Interviewer: The target is a peptidoglycan binding-like domain-containing protein from Sulfurovum sp. bin170, possibly just one domain of it: MNETDFESLKLGCQGSMVLIAQKMLNSIGYQLEENGDFDIKMEQAVRDFQIDSNSLAVNGVIDSETMIAIDTAISLQKAS

The starting binder is an antibody Fv: VH: EVQLVESGGGLVQPGGSLRLSCAASGFTVSNYAMHWVRQAPGKGLEWVASIVPKIDETSYADSVKGRFTISADTSKNTAYLQMNSLRAEDTAVYYCARRQFRRLKYWGQGTLVTVSS VL: DIQMTQSPSSLSASVGDRVTITCRASQSEEIPVAWYQQKPGKAPKLLIYSADRLQSGVPSRFSGSRSGTDFTLTISSLQPEDFATYYCQQSWEYPYTFGQGTKVEIK

Predicted complex (target, then binder):
Amino acid sequence: MNETDFESLKLGCQGSMVLIAQKMLNSIGYQLEENGDFDIKMEQAVRDFQIDSNSLAVNGVIDSETMIAIDTAISLQKAS
Amino acid sequence: EVQLVESGGGLVQPGGSLRLSCAASGFTVSNYAMHWVRQAPGKGLEWVASIVPKIDETSYADSVKGRFTISADTSKNTAYLQMNSLRAEDTAVYYCARRQFRRLKYWGQGTLVTVSS
Amino acid sequence: DIQMTQSPSSLSASVGDRVTITCRASQSEEIPVAWYQQKPGKAPKLLIYSADRLQSGVPSRFSGSRSGTDFTLTISSLQPEDFATYYCQQSWEYPYTFGQGTKVEIK
Repeated sequence: MNETDFESLKLGCQGSMVLIAQKMLNSIGYQLEENGDFDIKMEQAVRDFQIDSNSLAVNGVIDSETMIAIDTAISLQKAS
Repeated sequence: EVQLVESGGGLVQPGGSLRLSCAASGFTVSNYAMHWVRQAPGKGLEWVASIVPKIDETSYADSVKGRFTISADTSKNTAYLQMNSLRAEDTAVYYCARRQFRRLKYWGQGTLVTVSS
Repeated sequence: DIQMTQSPSSLSASVGDRVTITCRASQSEEIPVAWYQQKPGKAPKLLIYSADRLQSGVPSRFSGSRSGTDFTLTISSLQPEDFATYYCQQSWEYPYTFGQGTKVEIK
């Protein structure tokens, strides 16, 4: 998802988009509370995801490229 | 297909040095976290070191800190473990592994290092 | 450092038995724990990640669970190919640490 209006999700963010990201990361195997609060544990999980993903910047911030990569990882996991 | 092949093990005297290699295929080493895990004969698994080349970060077990250096060479698609000041307790099979989403999913078959007088 | 205390160190079982192996983490926080199977002369093979998620290609008789700081690997009906040594591992913080292993032997 590479949209001009995508608001990055980062440490301190709250809301339904954070909750959705938590559910998506958990489907890959990250153990986040699904509470809609982007906390330190979530930031660490995002950094670990970015480290383990080809060609992503490692900054703990879910931008559009990171969100697309998470969605792709979920799809590849289901195909296997 | 992801493959990891370790080499460079052998017999070495205490105080000596060895460099282990982990040749990778099916992925680019500099894009992933790479790990060394060792297993002494008849014993359990012990994590040794990791490198994240993307962000130039390394970590070491206390038992090897100051003696071992993990590195990666993108041009050879290979990770290395430089082992200096070797001791008898470093005797083990050394595995390299690649992390995938917080787990060590891919492993080599290991290379034996024996440290003996 | 997080210690992983694994029990039992060995067990004997028959084909068809239900086998349960436990690890206890020294910290109370929710942490990612993986389980590995290792056969003699072979590298470890990932079975379970994130405490309870089955790795692709691993038979469904393997399962994992968490209760507080206790992590459990269960084999619902032991098969001949399951005689091996099993390790838990935490990947929450460096140094990554393994349990001491559980050898599952044929009775």

How does it sit?

Designer: All structures and binding changes here are computed, not measured, and reflect how a predictive model rates each variant's interface. HC and LC mark the binder's heavy and light chains, each numbered sequentially.

In CDR-H3, HC Phe101 lies against target Ile28, Tyr30, Phe49, Asp52 and Ala73, while HC Arg99 and HC Arg102 meet an acidic patch formed by target Asp48 and Asp52. CDR-H2 reaches target Arg47, Ile51 and Val58, and the light chain covers the area around target Gly29.

Interviewer: Would HC Phe101→Tyr, in that largely hydrophobic site, tighten or loosen the grip?

Designer: Tighten it, the model predicts, so this mutant becomes the incumbent. Tyrosine keeps the same packing and the backbone hydrogen bond to target Asp52, while HC Arg102 gains a bond to the backbone of target Tyr30. The hydroxyl has no evident partner, so the benefit may be indirect.

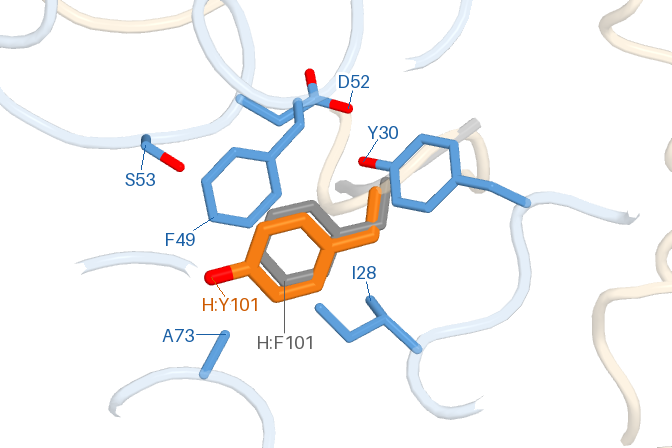
HC Phe101→Tyr, old side chain gray and new orange, with target residues including Ile28, Tyr30, Phe49 and Asp52 in blue. Only one of the repeated predictions is pictured each time, with dashes for its possible hydrogen bonds; the text goes by what most predictions agree on, which may be fewer bonds.

Interviewer: In CDR-L1, LC Glu29 grazes target Lys41 and LC Glu30 hydrogen-bonds to target Gln31. Does LC Glu29→Ile + LC Glu30→Ser disrupt association?

Designer: Yes, predicted association suffers. The isoleucine brushes target Gln31, and the serine bonds to it backbone to backbone. Neighboring residues gain packing, but HC Tyr101 loses target Ile28 and Tyr30, probably a poor trade.

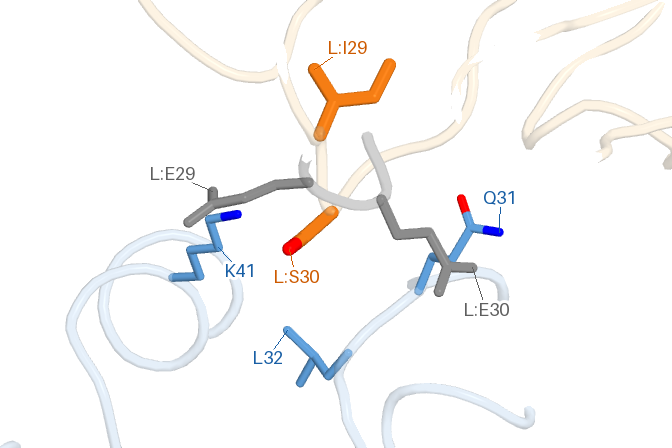
LC Glu29→Ile + LC Glu30→Ser near target Gln31, Leu32 and Lys41, with the old binder laid onto the new pose.

Interviewer: HC Arg102 salt-bridges target Asp48, and HC Arg103 hydrogen-bonds to target Gln77 and the Ile28 backbone. What's HC Arg102→His + HC Arg103→Pro likely to do to binding?

Designer: Likely diminish it greatly. The model cannot place this mutant reliably. Lost charge or a proline-constrained loop could be responsible.

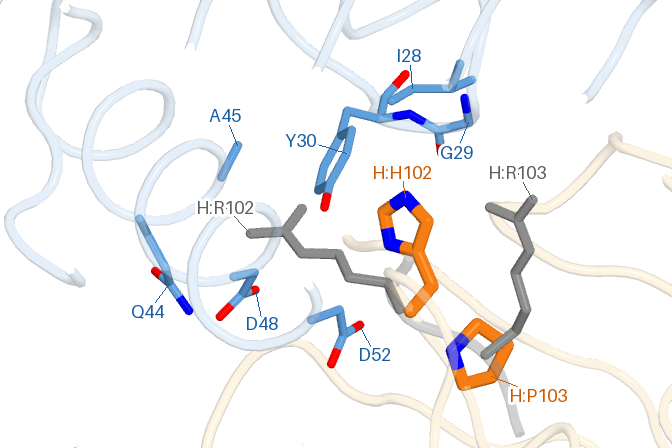
HC Arg102→His + HC Arg103→Pro with target Ile28, Tyr30, Asp48 and Asp52.

Interviewer: HC Arg99 pairs with target Asp48 and Asp52. Should I expect HC Arg99→Lys to boost binding?

Designer: No, expect a decline. Lysine keeps those salt bridges but stops packing against target Asp52, and HC Arg102 loses its bridge to target Asp48. Arginine's broad guanidinium group may organize this patch in a way charge alone cannot.

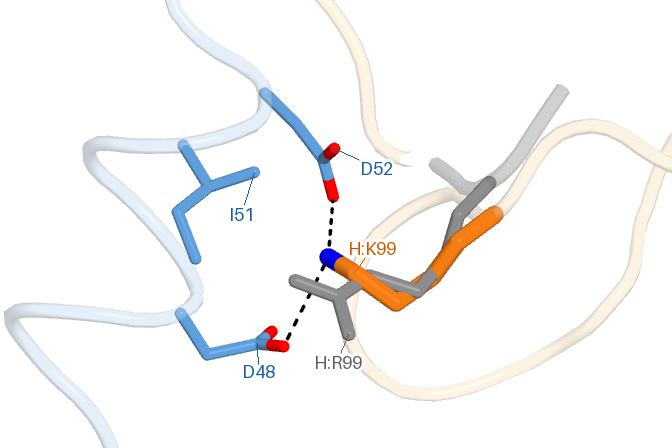
HC Arg99→Lys with target Asp48, Ile51 and Asp52.

Interviewer: HC Asn31 in CDR-H1 hydrogen-bonds to target Asn54, and HC Ile55 in CDR-H2 rests on target Val58. Would HC Asn31→Gly + HC Ile55→Asn tighten or loosen the grip?

Designer: Loosen it, by prediction. Both replacements only skim the target. Losing either the polar bond or the hydrophobic contact could explain it.

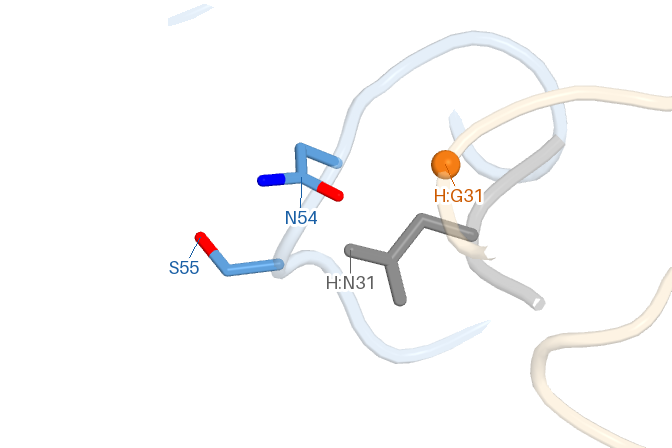
HC Asn31→Gly with target Asn54 and Ser55.

Interviewer: LC Glu29 and LC Ile31 only brush target Lys41 and Gln31, respectively. Does LC Glu29→Thr + LC Ile31→Asn disrupt association?

Designer: Yes, modelled association weakens. The threonine finds no lasting partner and the asparagine still grazes target Gln31. These contacts don't explain the decline.

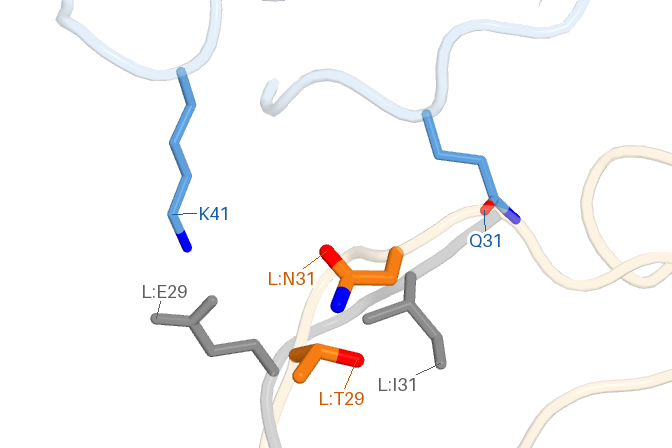
LC Glu29→Thr + LC Ile31→Asn with target Gln31 and Lys41.

Interviewer: What's HC Asn31→Asp + HC Tyr101→Leu likely to do, replacing the partner of target Asn54 and the ring against target Tyr30 and Phe49?

Designer: Likely diminish binding sharply, with no dependable arrangement predicted. Leucine may fill the ring's site poorly, and aspartate adds negative charge near an acidic surface, but their effects can't be separated.

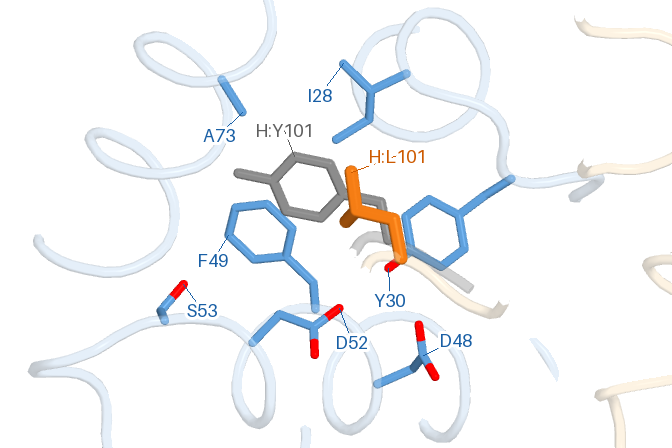
HC Tyr101→Leu with target Ile28, Tyr30, Phe49 and Ala73.

Interviewer: Should I expect a boost from HC Asn31→Leu alone, at that contact with target Asn54?

Designer: No, expect weaker binding. Leucine merely grazes target Ile51 and Asn54, and HC Tyr32 and HC Arg99 stop packing against target Asp52. Its side chain cannot hydrogen-bond, which suggests that a polar partner for target Asn54 is useful.

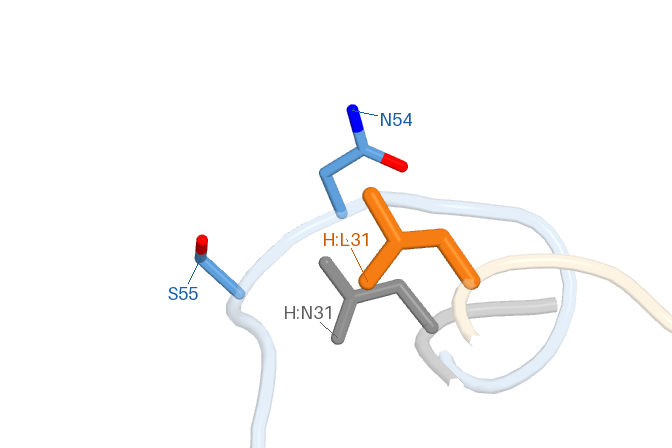
HC Asn31→Leu with target Asn54 and Ser55.

Interviewer: HC Val52 in CDR-H2 sits against target Ile51, and HC Arg99 bridges the target aspartates. Would HC Val52→Ala + HC Arg99→Tyr tighten or loosen the grip?

Designer: Loosen it severely, according to the model, which settles on no convincing placement. Tyrosine cannot form salt bridges and alanine offers less packing surface, so both may contribute.

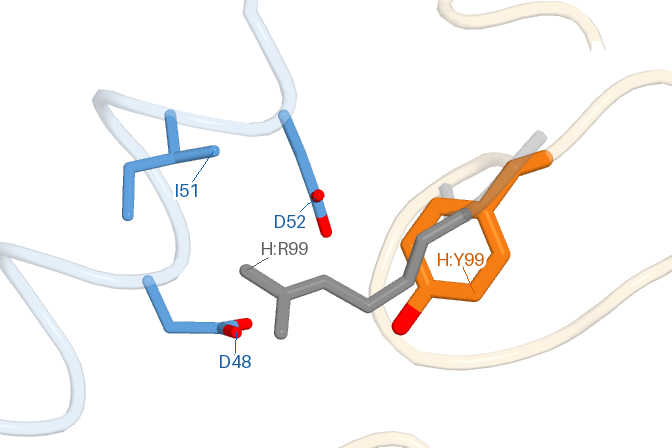
HC Arg99→Tyr with target Asp48, Ile51 and Asp52.

Interviewer: LC Ser56 in CDR-L2 just reaches target Ser80. Does LC Ser56→Gln disrupt association?

Designer: No, predicted association is about the same, and the incumbent stays. Glutamine packs against target Ser80 and hydrogen-bonds to it, but that residue ends the chain shown, where a contact may be worth little.

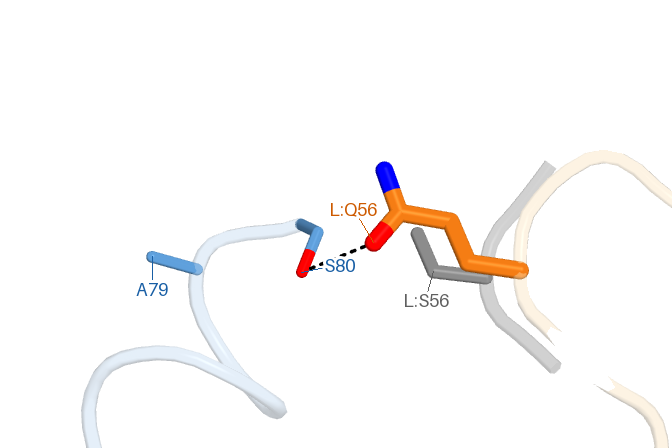
LC Ser56→Gln with target Ala79 and Ser80.

Interviewer: HC Arg102 lies along target Tyr30, Ala45 and Asp48, while LC Ala51 in CDR-L2 grazes target Gln31. What's HC Arg102→Lys + LC Ala51→Leu likely to do?

Designer: Likely diminish binding, the model says. Lysine keeps the salt bridge but loses target Ala45 and the bond to the target Tyr30 backbone. Leucine packs against target Gln31 as LC Ser50 ceases to. Lysine's more limited hydrogen bonding may matter, though the leucine could share the blame.

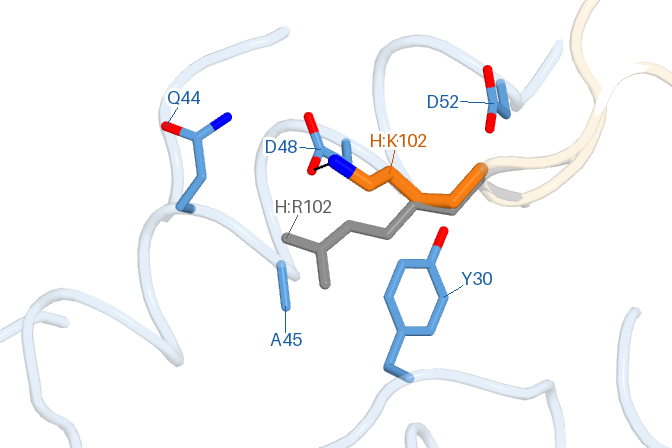
HC Arg102→Lys with target Tyr30, Ala45, Asp48 and Asp52.

Interviewer: HC Tyr32 in CDR-H1 rests on target Asp52 and Asn54. LC Arg53 in CDR-L2 touches target Ser27 and bonds to the Asn26 backbone. Should I expect HC Tyr32→Arg + LC Arg53→Lys to boost binding?

Designer: Yes, a boost is predicted, and both mutations join the incumbent. HC Arg32 hydrogen-bonds to the backbone of target Asp52 and takes over target Asn54 from HC Asn31. LC Lys53 keeps only the packing. The arginine's donors plausibly suit this polar, acidic region, but neither mutation appears alone.

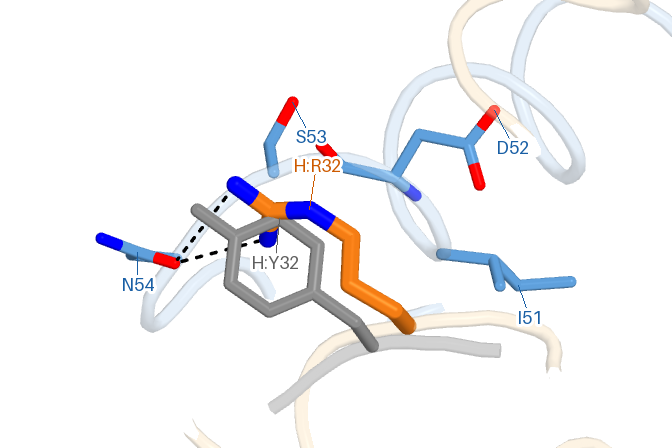
HC Tyr32→Arg with target Asp52, Ser53 and Asn54.

Interviewer: HC Asn31 now only skims the area around target Asn54, and LC Ser50 in CDR-L2 contacts target Gly29 and Gln31. Would HC Asn31→Met + LC Ser50→Thr tighten or loosen the grip?

Designer: Loosen it, in the prediction. Methionine packs against target Asn54, while threonine lies against target Gly29 and Gln31, shifting its hydrogen bond to the glycine's backbone. Nothing there clearly accounts for the loss.

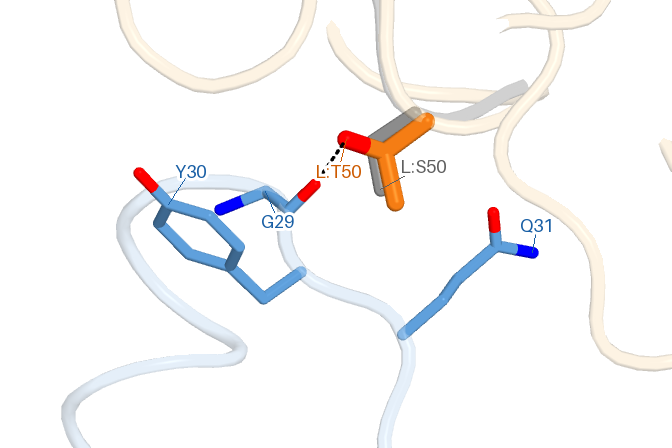
LC Ser50→Thr with target Gly29, Tyr30 and Gln31.

Interviewer: Does HC Ile55→Ala + HC Arg99→Ser disrupt association, given the present contacts with target Val58 and the aspartates?

Designer: Yes, computed association is badly disrupted. Alanine only brushes target Arg47, and serine scarcely reaches target Asp52. The missing salt bridges are a plausible cause, alongside the lost hydrophobic packing.

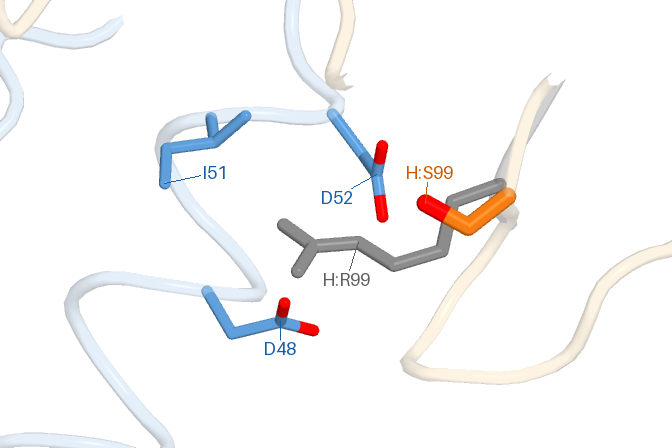
HC Arg99→Ser with target Asp48, Ile51 and Asp52.

Interviewer: With HC Asn31 loosely engaged and HC Tyr101 against target Tyr30, Phe49, Asp52 and Ala73, what's HC Asn31→Gln + HC Tyr101→Arg likely to do?

Designer: Expect it to diminish binding greatly. Glutamine stays peripheral, arginine packs only against target Tyr30, and HC Arg99 and HC Arg102 lose bridges to target Asp52 and Asp48, respectively. A charged side chain probably suits this hydrophobic site poorly, even with acids nearby.

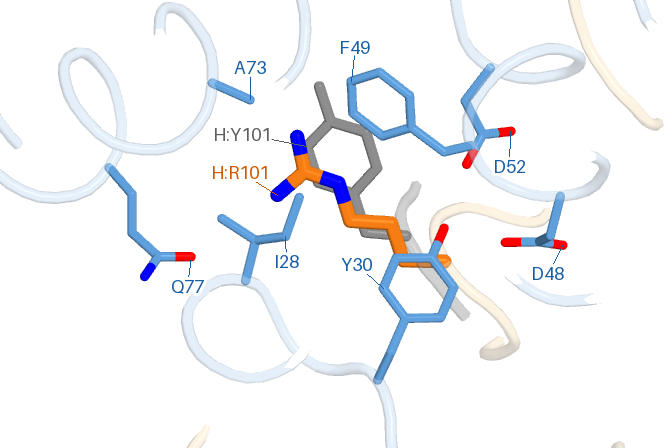
HC Tyr101→Arg with target Tyr30, Phe49, Asp52 and Ala73.

Interviewer: HC Glu57 in CDR-H2 pairs with target Arg47, and HC Arg103 bonds to target Ile28 and Gln77. Should I expect HC Glu57→Lys + HC Arg103→Phe to boost binding?

Designer: No, expect a steep decline. Lysine holds no stable contact and phenylalanine just grazes target Gly29. Repulsion from target Arg47 and the lost hydrogen bonds may both count.

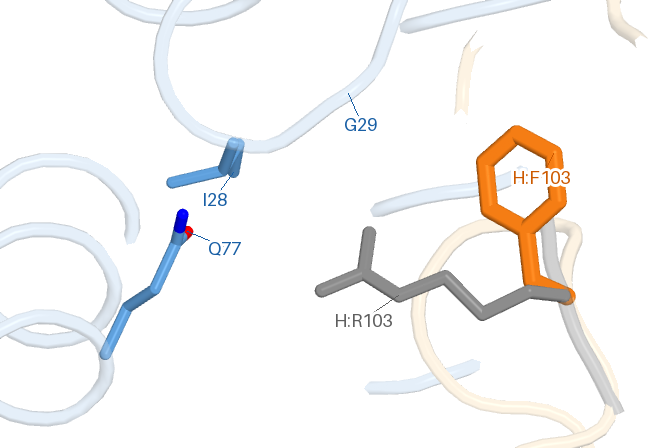
HC Arg103→Phe with target Ile28, Gly29 and Gln77.

Interviewer: LC Glu30 now only brushes target Gln31, and LC Trp92 in CDR-L3 leans on target Lys41. Would LC Glu30→Tyr + LC Trp92→Asp tighten or loosen the grip?

Designer: Tighten it, the model predicts, making this the incumbent. LC Tyr30 packs against target Glu33, and LC Asp92 salt-bridges target Lys41. Together they remove an acid near a target acid and place one beside a base, which probably improves the charge match.

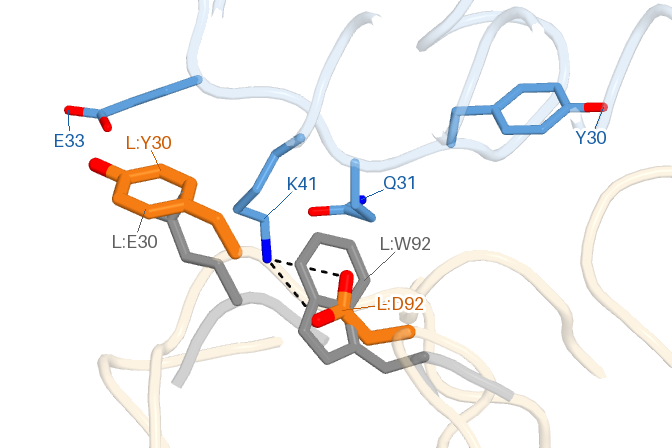
LC Glu30→Tyr + LC Trp92→Asp with target Gln31, Glu33 and Lys41.

Interviewer: HC Val52 still rests on target Ile51. Does HC Val52→Phe disrupt association?

Designer: Yes, predicted association falls. The ring keeps that contact and its neighbors gain others, but HC Glu57 loses its bridge to target Arg47 and HC Tyr101 loses its hold on target Asp52. The extra bulk seems to shift the interface.

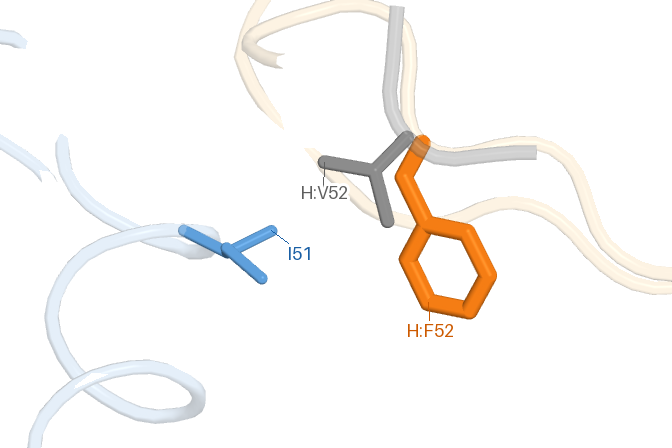
HC Val52→Phe with target Ile51.

Interviewer: Which design comes out best?

Designer: The one carrying HC Phe101→Tyr + HC Tyr32→Arg + LC Arg53→Lys + LC Glu30→Tyr + LC Trp92→Asp. Its interface is confidently modelled and its predicted binding is far better than the start's, though whether it really binds is unknown.

Its sequence is: VH: EVQLVESGGGLVQPGGSLRLSCAASGFTVSNRAMHWVRQAPGKGLEWVASIVPKIDETSYADSVKGRFTISADTSKNTAYLQMNSLRAEDTAVYYCARRQYRRLKYWGQGTLVTVSS VL: DIQMTQSPSSLSASVGDRVTITCRASQSEYIPVAWYQQKPGKAPKLLIYSADKLQSGVPSRFSGSRSGTDFTLTISSLQPEDFATYYCQQSDEYPYTFGQGTKVEIK

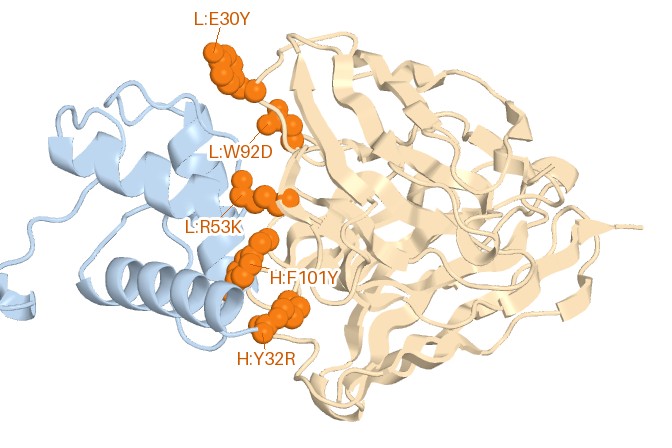
The final complex, target pale blue and binder pale orange, with side chains that differ from the start as orange spheres.

Interviewer: So what does this target want from a binder?

Designer: The predictions favor an aromatic ring at HC 101, tyrosine over phenylalanine, against target Ile28, Tyr30, Phe49 and Ala73. Around it they favor arginines, at HC 99 and HC 102 for the patch at target Asp48 and Asp52, and at HC 103 for target Gln77 and the Ile28 backbone.

Farther out, they favor a hydrogen-bond partner for target Asn54, such as HC Arg32, aliphatic side chains at HC 52 and HC 55, and tyrosine at LC 30. Acids at HC 57 and LC 92 match target Arg47 and Lys41. Many of these preferences come from paired mutations, so individual credit is uncertain.

They disfavor replacing HC Arg99 even with lysine, adding a bulky ring at HC 52, and combinations that remove the ring at HC 101 or its neighboring arginines. Extra contacts at the rim appear to be worth little if the CDR-H3 contacts are disturbed.